# A nanobody interface on a bacterial GRAM domain

A protein surface that mixes exposed hydrophobic side chains with polar and charged ones poses a double problem: a binder must cover the former without depriving the latter of hydrogen-bond partners. The strands and loops of this site, on a GRAM domain-containing protein from Bacteroidota, form such a surface.

Target sequence: MMTVKLYENETVLKAANTSYYDSTAQVDGKLILTNQRIYFKTMTEEKKHIDFEILPNQIKEVMFFNTWKIIPNGLSVITKEGKELKFLVKNRDQWCLMINKMY

Starting nanobody (VHH): QVQLQESGGGLVQAGGSLRLSCTASGRDFSTYPMGWFRQAPGKDREFVAAILTIDDDTDNAGSVKGRFTISRDNAKNTVYLQMNSLKPEDTAVYYCAAERISGLRGGPSIIYWGQGTQVTVSS

All structures and outcomes here are model predictions, plausible but untested by experiment. Numbering runs sequentially along each chain, without an antibody scheme. Every swap is in the binder, and each variant is compared with the parent, the best design up to that point.

## CDR3, CDR1 and the surroundings of target W68

The swap I111H leaves the ranking about the same, and the parent stays. Histidine lies against target W68 as isoleucine does, suggesting that this CDR3 position accepts either a ring or an aliphatic chain. Elsewhere, the binder's backbone gains hydrogen bonds to target S23 and E84, while binder T31 stops packing on target Q26.

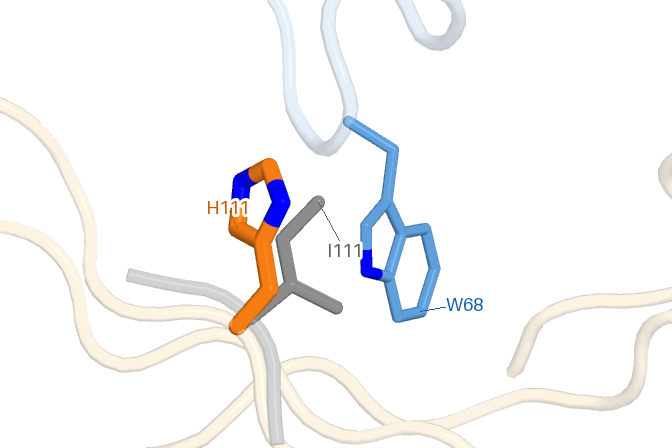
I111H beside target W68, with the old side chain gray, the new one orange and target residues blue. Here and below, any dashes link polar atoms that lie close in one sampled model; the description keeps to bonds found in a majority of the models.

With T31N, G35F and S102E together, predicted binding is much weaker, and the model cannot place the binder reliably. In the parent, T31 hydrogen-bonds to target Y21 and Q26, G35 grazes target W68, and the backbone of S102 bonds to target K86. Phenylalanine may crowd the space that glycine leaves, but no single swap can be blamed.

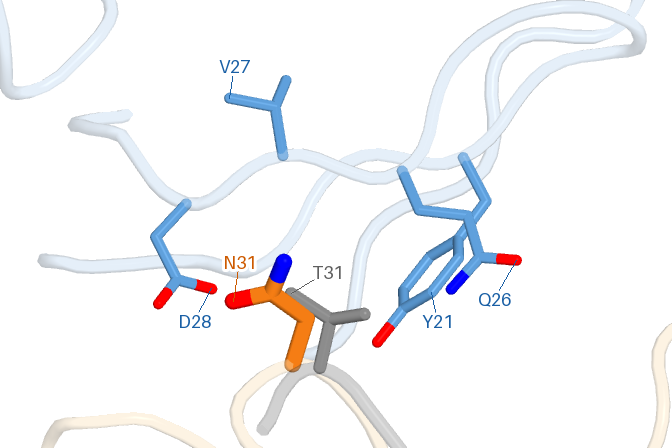
T31N near target Y21, Q26, V27 and D28, with the variant laid onto the parent's pose.

E99M is computed to be highly unfavorable. The parent's glutamate packs against target T67 and W68 and hydrogen-bonds to the W68 backbone. Methionine has similar reach but lacks the carboxylate, and the variant finds no dependable pose. The polar tip therefore seems to matter.

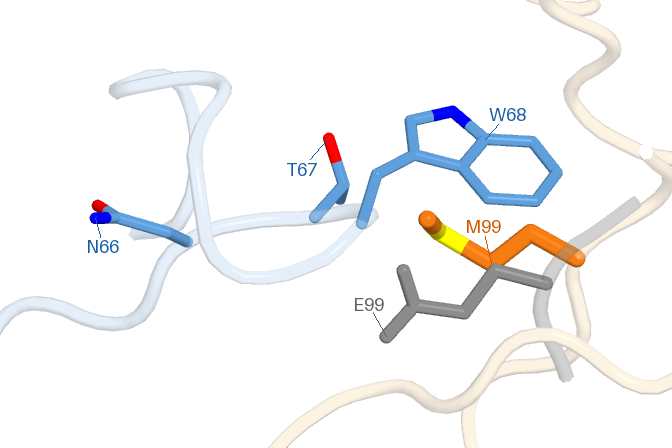
E99M beside target N66, T67 and W68.

The pair T31Y and I101A ranks worse, with the binder's placement uncertain. Tyrosine puts a large ring where threonine bonds to target Q26, and alanine removes most of the side chain that covers target Y21 and F65. Either change could be responsible.

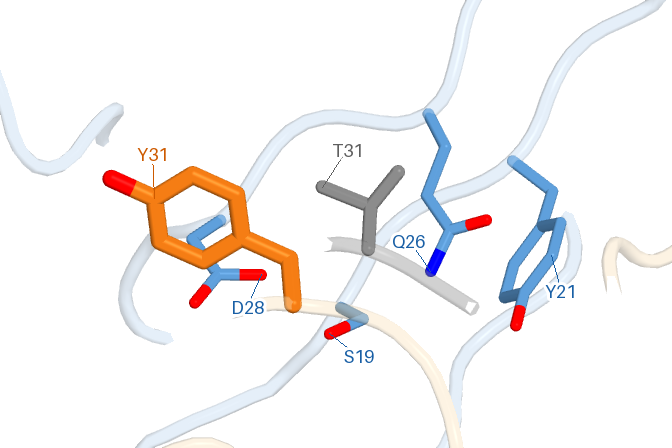
T31Y among target S19, Y21, Q26 and D28.

When R100G is combined with I111A, the modelled interface deteriorates. Position 100 only brushes target Q26 before and after, whereas A111 gives up the packing on target W68. Binder P108 picks up target Y21 and F65, but binder T31 and P33 lose contacts. Uncovering the tryptophan is one plausible cost, and a more flexible CDR3 is another.

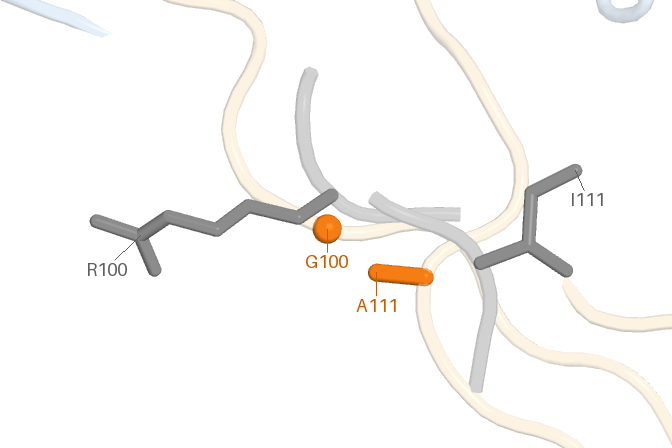
I111A and R100G, with the parent laid onto the variant's pose and no target residue near enough to draw.

A50L on its own weakens predicted binding and leaves the pose in doubt. The alanine methyl group in CDR2 sits directly against target W68. Leucine is also hydrophobic, so the likely difficulty is its bulk in a space that the tryptophan already fills.

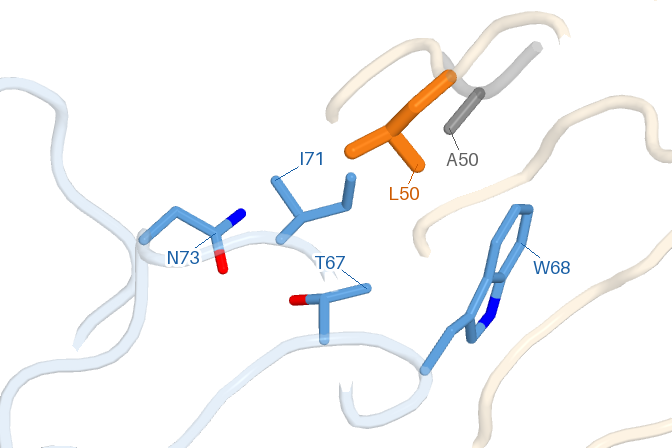
A50L near target T67, W68, I71 and N73.

## CDR1 and the target's strands

With P33N, the modelled interface improves, and this variant becomes the parent. Proline packs on target T67 and L88, while asparagine only skims target Y21, W68 and L88, so its own contacts do not explain the gain. Elsewhere, binder T53 gains a hydrogen bond to target D28, and binder G103 a backbone bond to target S23. The backbone bond of binder T31 moves from target Y21 to Q26, and binder L52 stops packing on target I71. Replacing proline may let the loops settle differently.

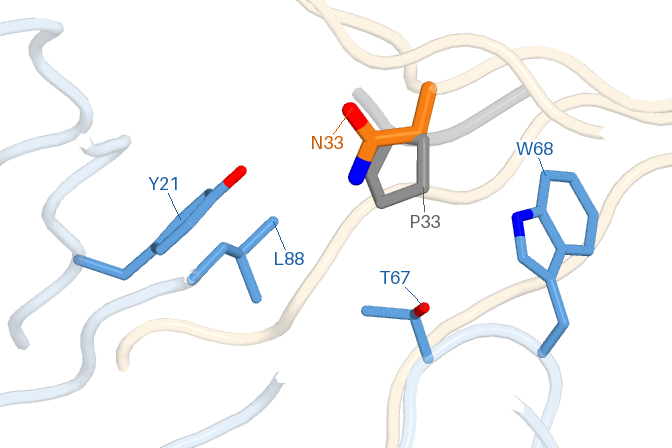
P33N among target Y21, T67, W68 and L88.

N33D ranks far worse, so asparagine stays. Aspartate has nearly the same shape and makes similarly faint contacts, but the bond from binder T53 to target D28 disappears. A negative charge is probably costly beside the largely nonpolar target residues Y21, W68 and L88, where a neutral amide is tolerated.

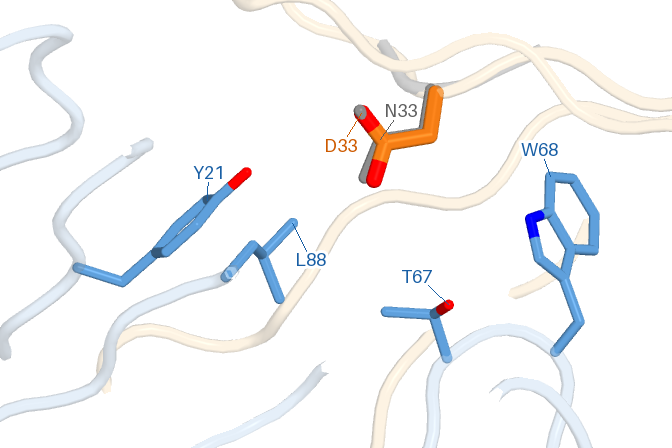
N33D among target Y21, T67, W68 and L88.

## The CDR3 backbone and neighboring CDR2 positions

For G103L with I111L, predicted binding is far weaker, and no reliable arrangement emerges. The parent's G103 forms a backbone-to-backbone hydrogen bond with target S23, a close approach that a side chain could obstruct. Leucine at 111 is the more conservative change, although it could also disturb the packing on target W68.

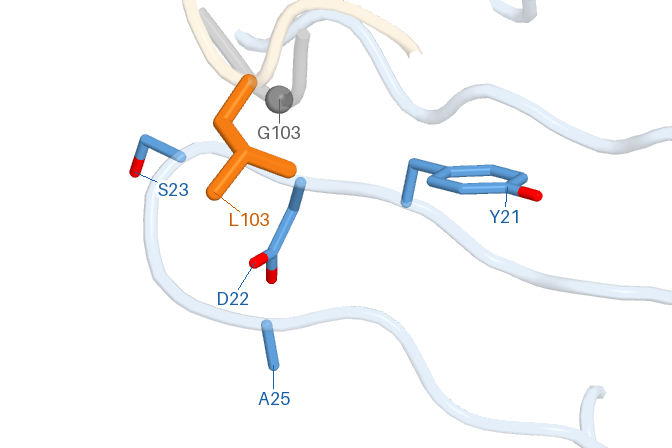
G103L near target Y21, D22, S23 and A25.

Combining D59P with S102T is computed to be strongly unfavorable, and the model settles on no clear pose. In the parent, D59 rests on target I71 and the S102 backbone bonds to target K86. Proline and branched threonine both restrict the backbone, so either might distort its loop.

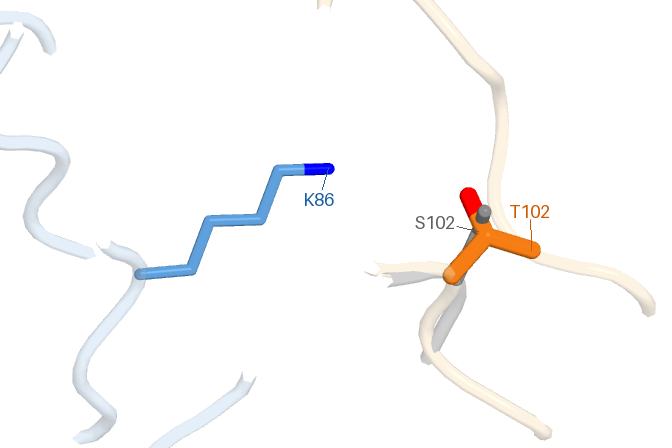
S102T beside target K86.

A50L returns alongside E99Y, and the variant ranks much worse, without a trustworthy placement. Both swaps enlarge residues that touch target W68, and tyrosine also removes the carboxylate that bonds to its backbone. Since A50L is already unfavorable alone, the share due to tyrosine is unknown.

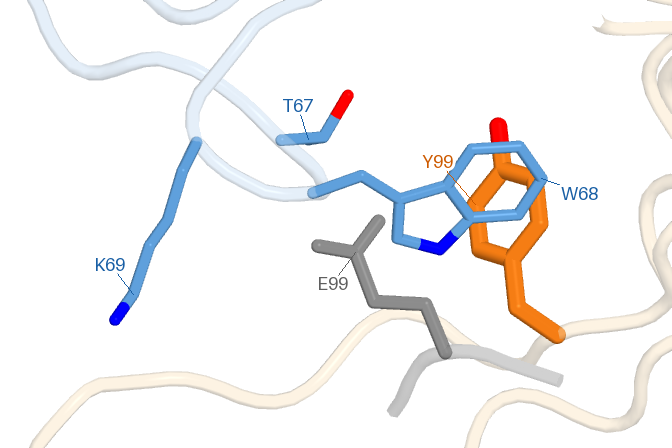
E99Y near target T67, W68 and K69.

Under N33G, G103N and G106S, the modelled interface deteriorates sharply, and the pose becomes uncertain. The parent's G103 and G106 bond through their backbones to target S23 and E84, respectively. Adding side chains may disfavor that loop shape, though the loss of the lightly contacting N33 side chain could also contribute.

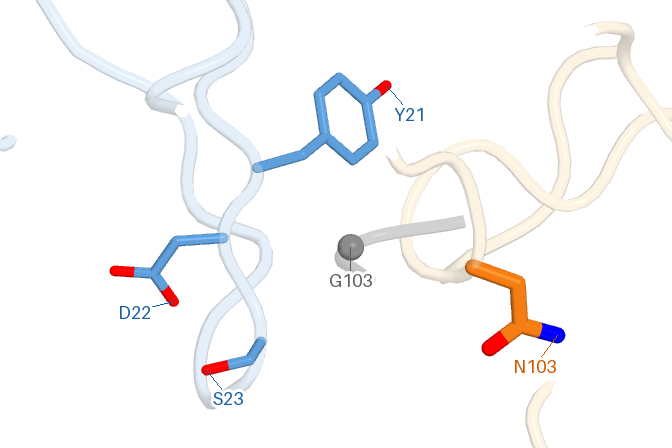
G103N near target Y21, D22 and S23, with the variant laid onto the parent's pose.

The set T31N, T53I and A98W makes predicted binding much weaker, and the binder cannot be positioned with confidence. Isoleucine lacks the hydroxyl with which T53 can bond to target S19 and D28. Tryptophan adds considerable bulk at a position just touching target W68, and asparagine alters the residue bonded to target Q26. These effects cannot be separated.

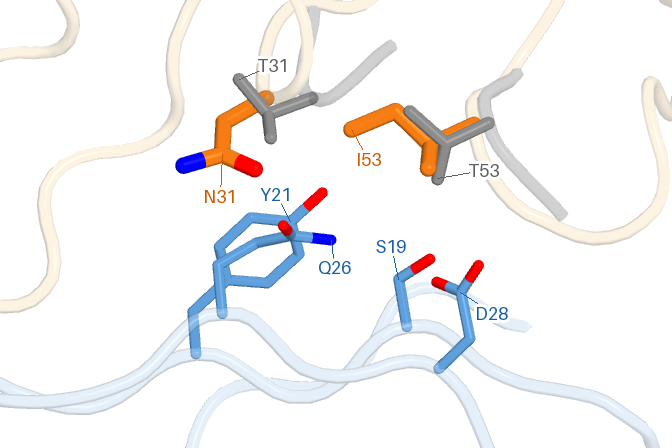
T53I and T31N near target S19, Y21, Q26 and D28.

## CDR2 and the CDR3 contacts near target E84

D55G, L104G and R105P together rank worse. Position 55 loses its hydrogen bond and packing with target N17, while G104 keeps the backbone bond to target K86. Proline removes a positive charge from near target K60, but it gives up arginine's bond and packing with target G82 and scarcely reaches target E84. The new glycines may also loosen their loops.

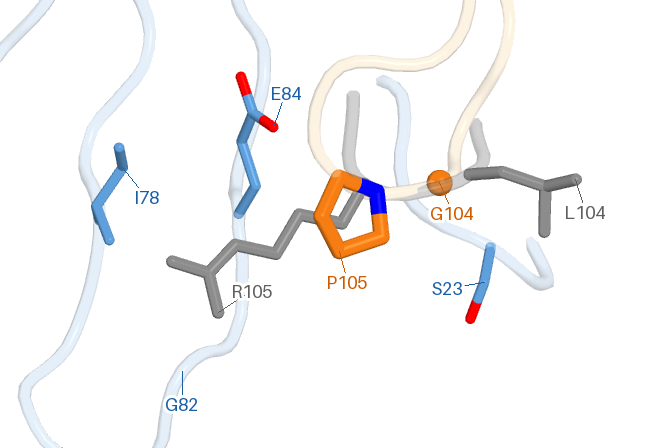
R105P and L104G near target S23, I78, G82 and E84.

With L52Y and R105P, predicted binding is much stronger, and both swaps pass into the parent. L52 only grazes target N73 and L88, whereas tyrosine packs on target T67 and L88 and hydrogen-bonds to T67. A ring tipped with a hydroxyl suits this partly polar patch. P105 now packs on target E84, again without arginine's like-charge approach to target K60. Tyrosine is an appealing explanation, but neither swap is tested alone.

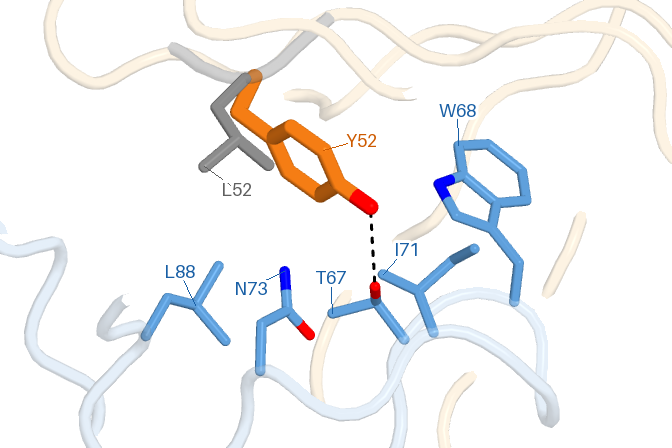
L52Y among target T67, W68, I71, N73 and L88.

## The target loop at T67 and W68, and the flanking strands

E99H is computed to be very unfavorable. Histidine still packs on target T67 and W68, but the hydrogen bond to the W68 backbone is gone, and binder Y52 no longer packs on T67. Binder I101 regains contact with target F65 and L88 to no net benefit. As with methionine, filling the space seems a poor substitute for glutamate's bond.

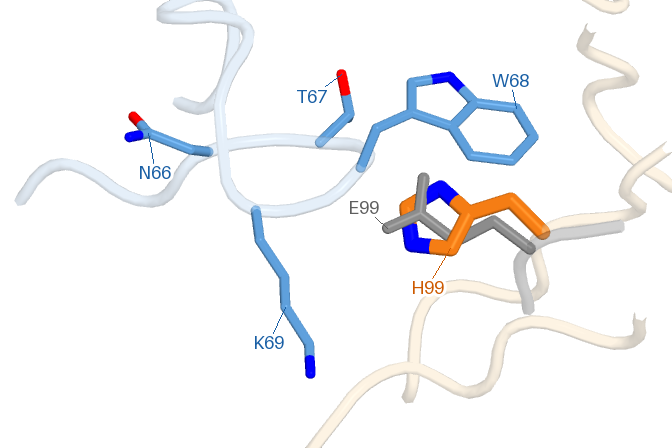
E99H beside target N66, T67, W68 and K69.

D55T leaves predicted binding essentially unchanged and is not retained. Threonine drops aspartate's hydrogen bond and packing with target N17, while binder N33 gains packing on target W68. The N17 bond thus appears dispensable, perhaps because water can replace it.

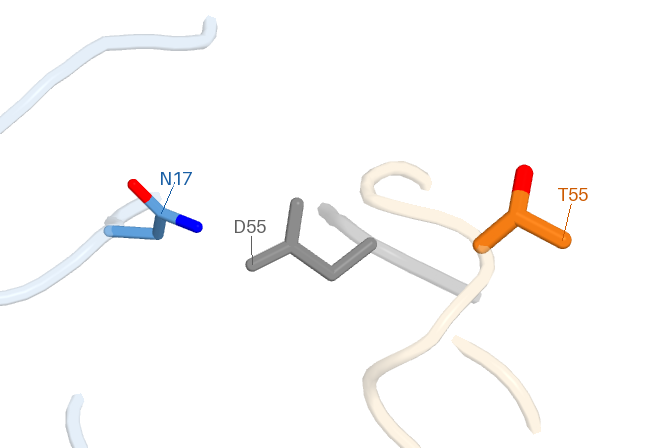
D55T beside target N17.

The combination of T53G, E99G and G103T ranks far worse and yields no convincing pose. It removes the side chains that bond to target S19, D28 and the W68 backbone, and adds a branched residue where the binder's backbone meets target S23. The outcome agrees with earlier variants at these positions without isolating any of them.

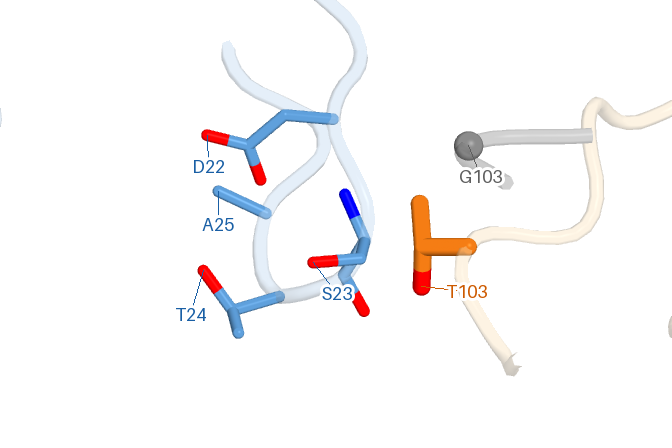
G103T near target D22, S23, T24 and A25, with the variant laid onto the parent's pose.

With I54F, D55E and D57W, the modelled interface improves, and all three swaps are kept. Phenylalanine preserves isoleucine's packing on target N17, T18 and D28 and extends to target M43. Tryptophan exchanges a salt bridge with target K90 for packing across target N73, L88, V89 and K90, while E55 makes no lasting contact. Broader aromatic coverage plausibly outweighs the lost polar interactions, though the credit belongs to the set.

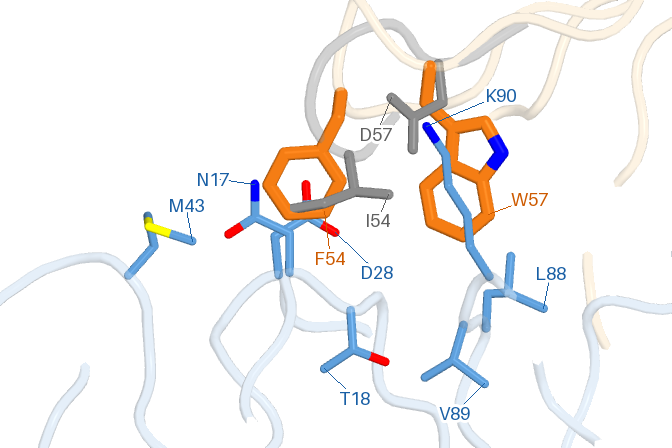
I54F and D57W near target N17, T18, D28, M43, L88, V89 and K90.

## What the target asks of a binder

This last variant is the best overall. It carries P33N, L52Y, I54F, D55E, D57W and R105P, ranks far better than the starting nanobody, and has a confidently predicted interface.

Final sequence: QVQLQESGGGLVQAGGSLRLSCTASGRDFSTYNMGWFRQAPGKDREFVAAIYTFEDWTDNAGSVKGRFTISRDNAKNTVYLQMNSLKPEDTAVYYCAAERISGLPGGPSIIYWGQGTQVTVSS

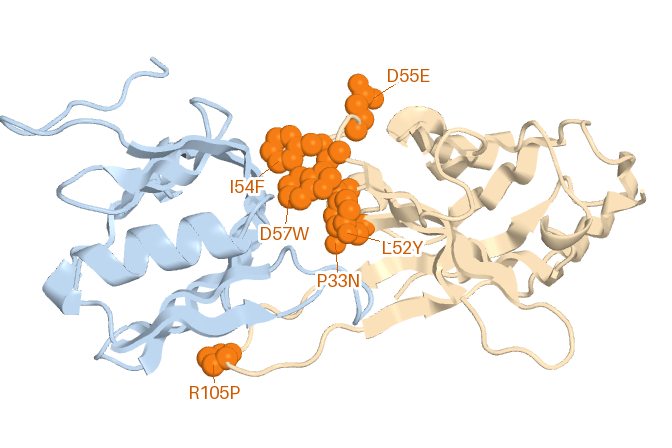
The final complex, with the target pale blue, the binder pale orange and side chains that differ from the start as orange spheres.

The predictions favor a close enclosure of target W68 by binder N33, F37, A50, A97, E99 and I111, with binder F47 covering target I70 and I71. Position 99 is best served by glutamate, which bonds to the tryptophan's backbone. Position 50 favors a small side chain, 33 a neutral amide, and 111 enough bulk to reach the ring.

In CDR2, the favored designs place aromatics at 52, 54 and 57, covering target T67, M43 and the stretch from L88 to K90, although these arrive in combination with other swaps. They keep T53 for its hydrogen bonds to target S19 and D28, while position 55 appears permissive. In CDR3, they retain I101 against target Y21 and a glycine-rich loop whose backbone bonds to target S23, E84 and K86.

The predictions argue against replacing E99, adding a negative charge at 33 or crowding position 50. More tentatively, since the evidence comes from combined swaps, they also discourage changing T31, T53 or S102 and adding side chains at G103 or G106.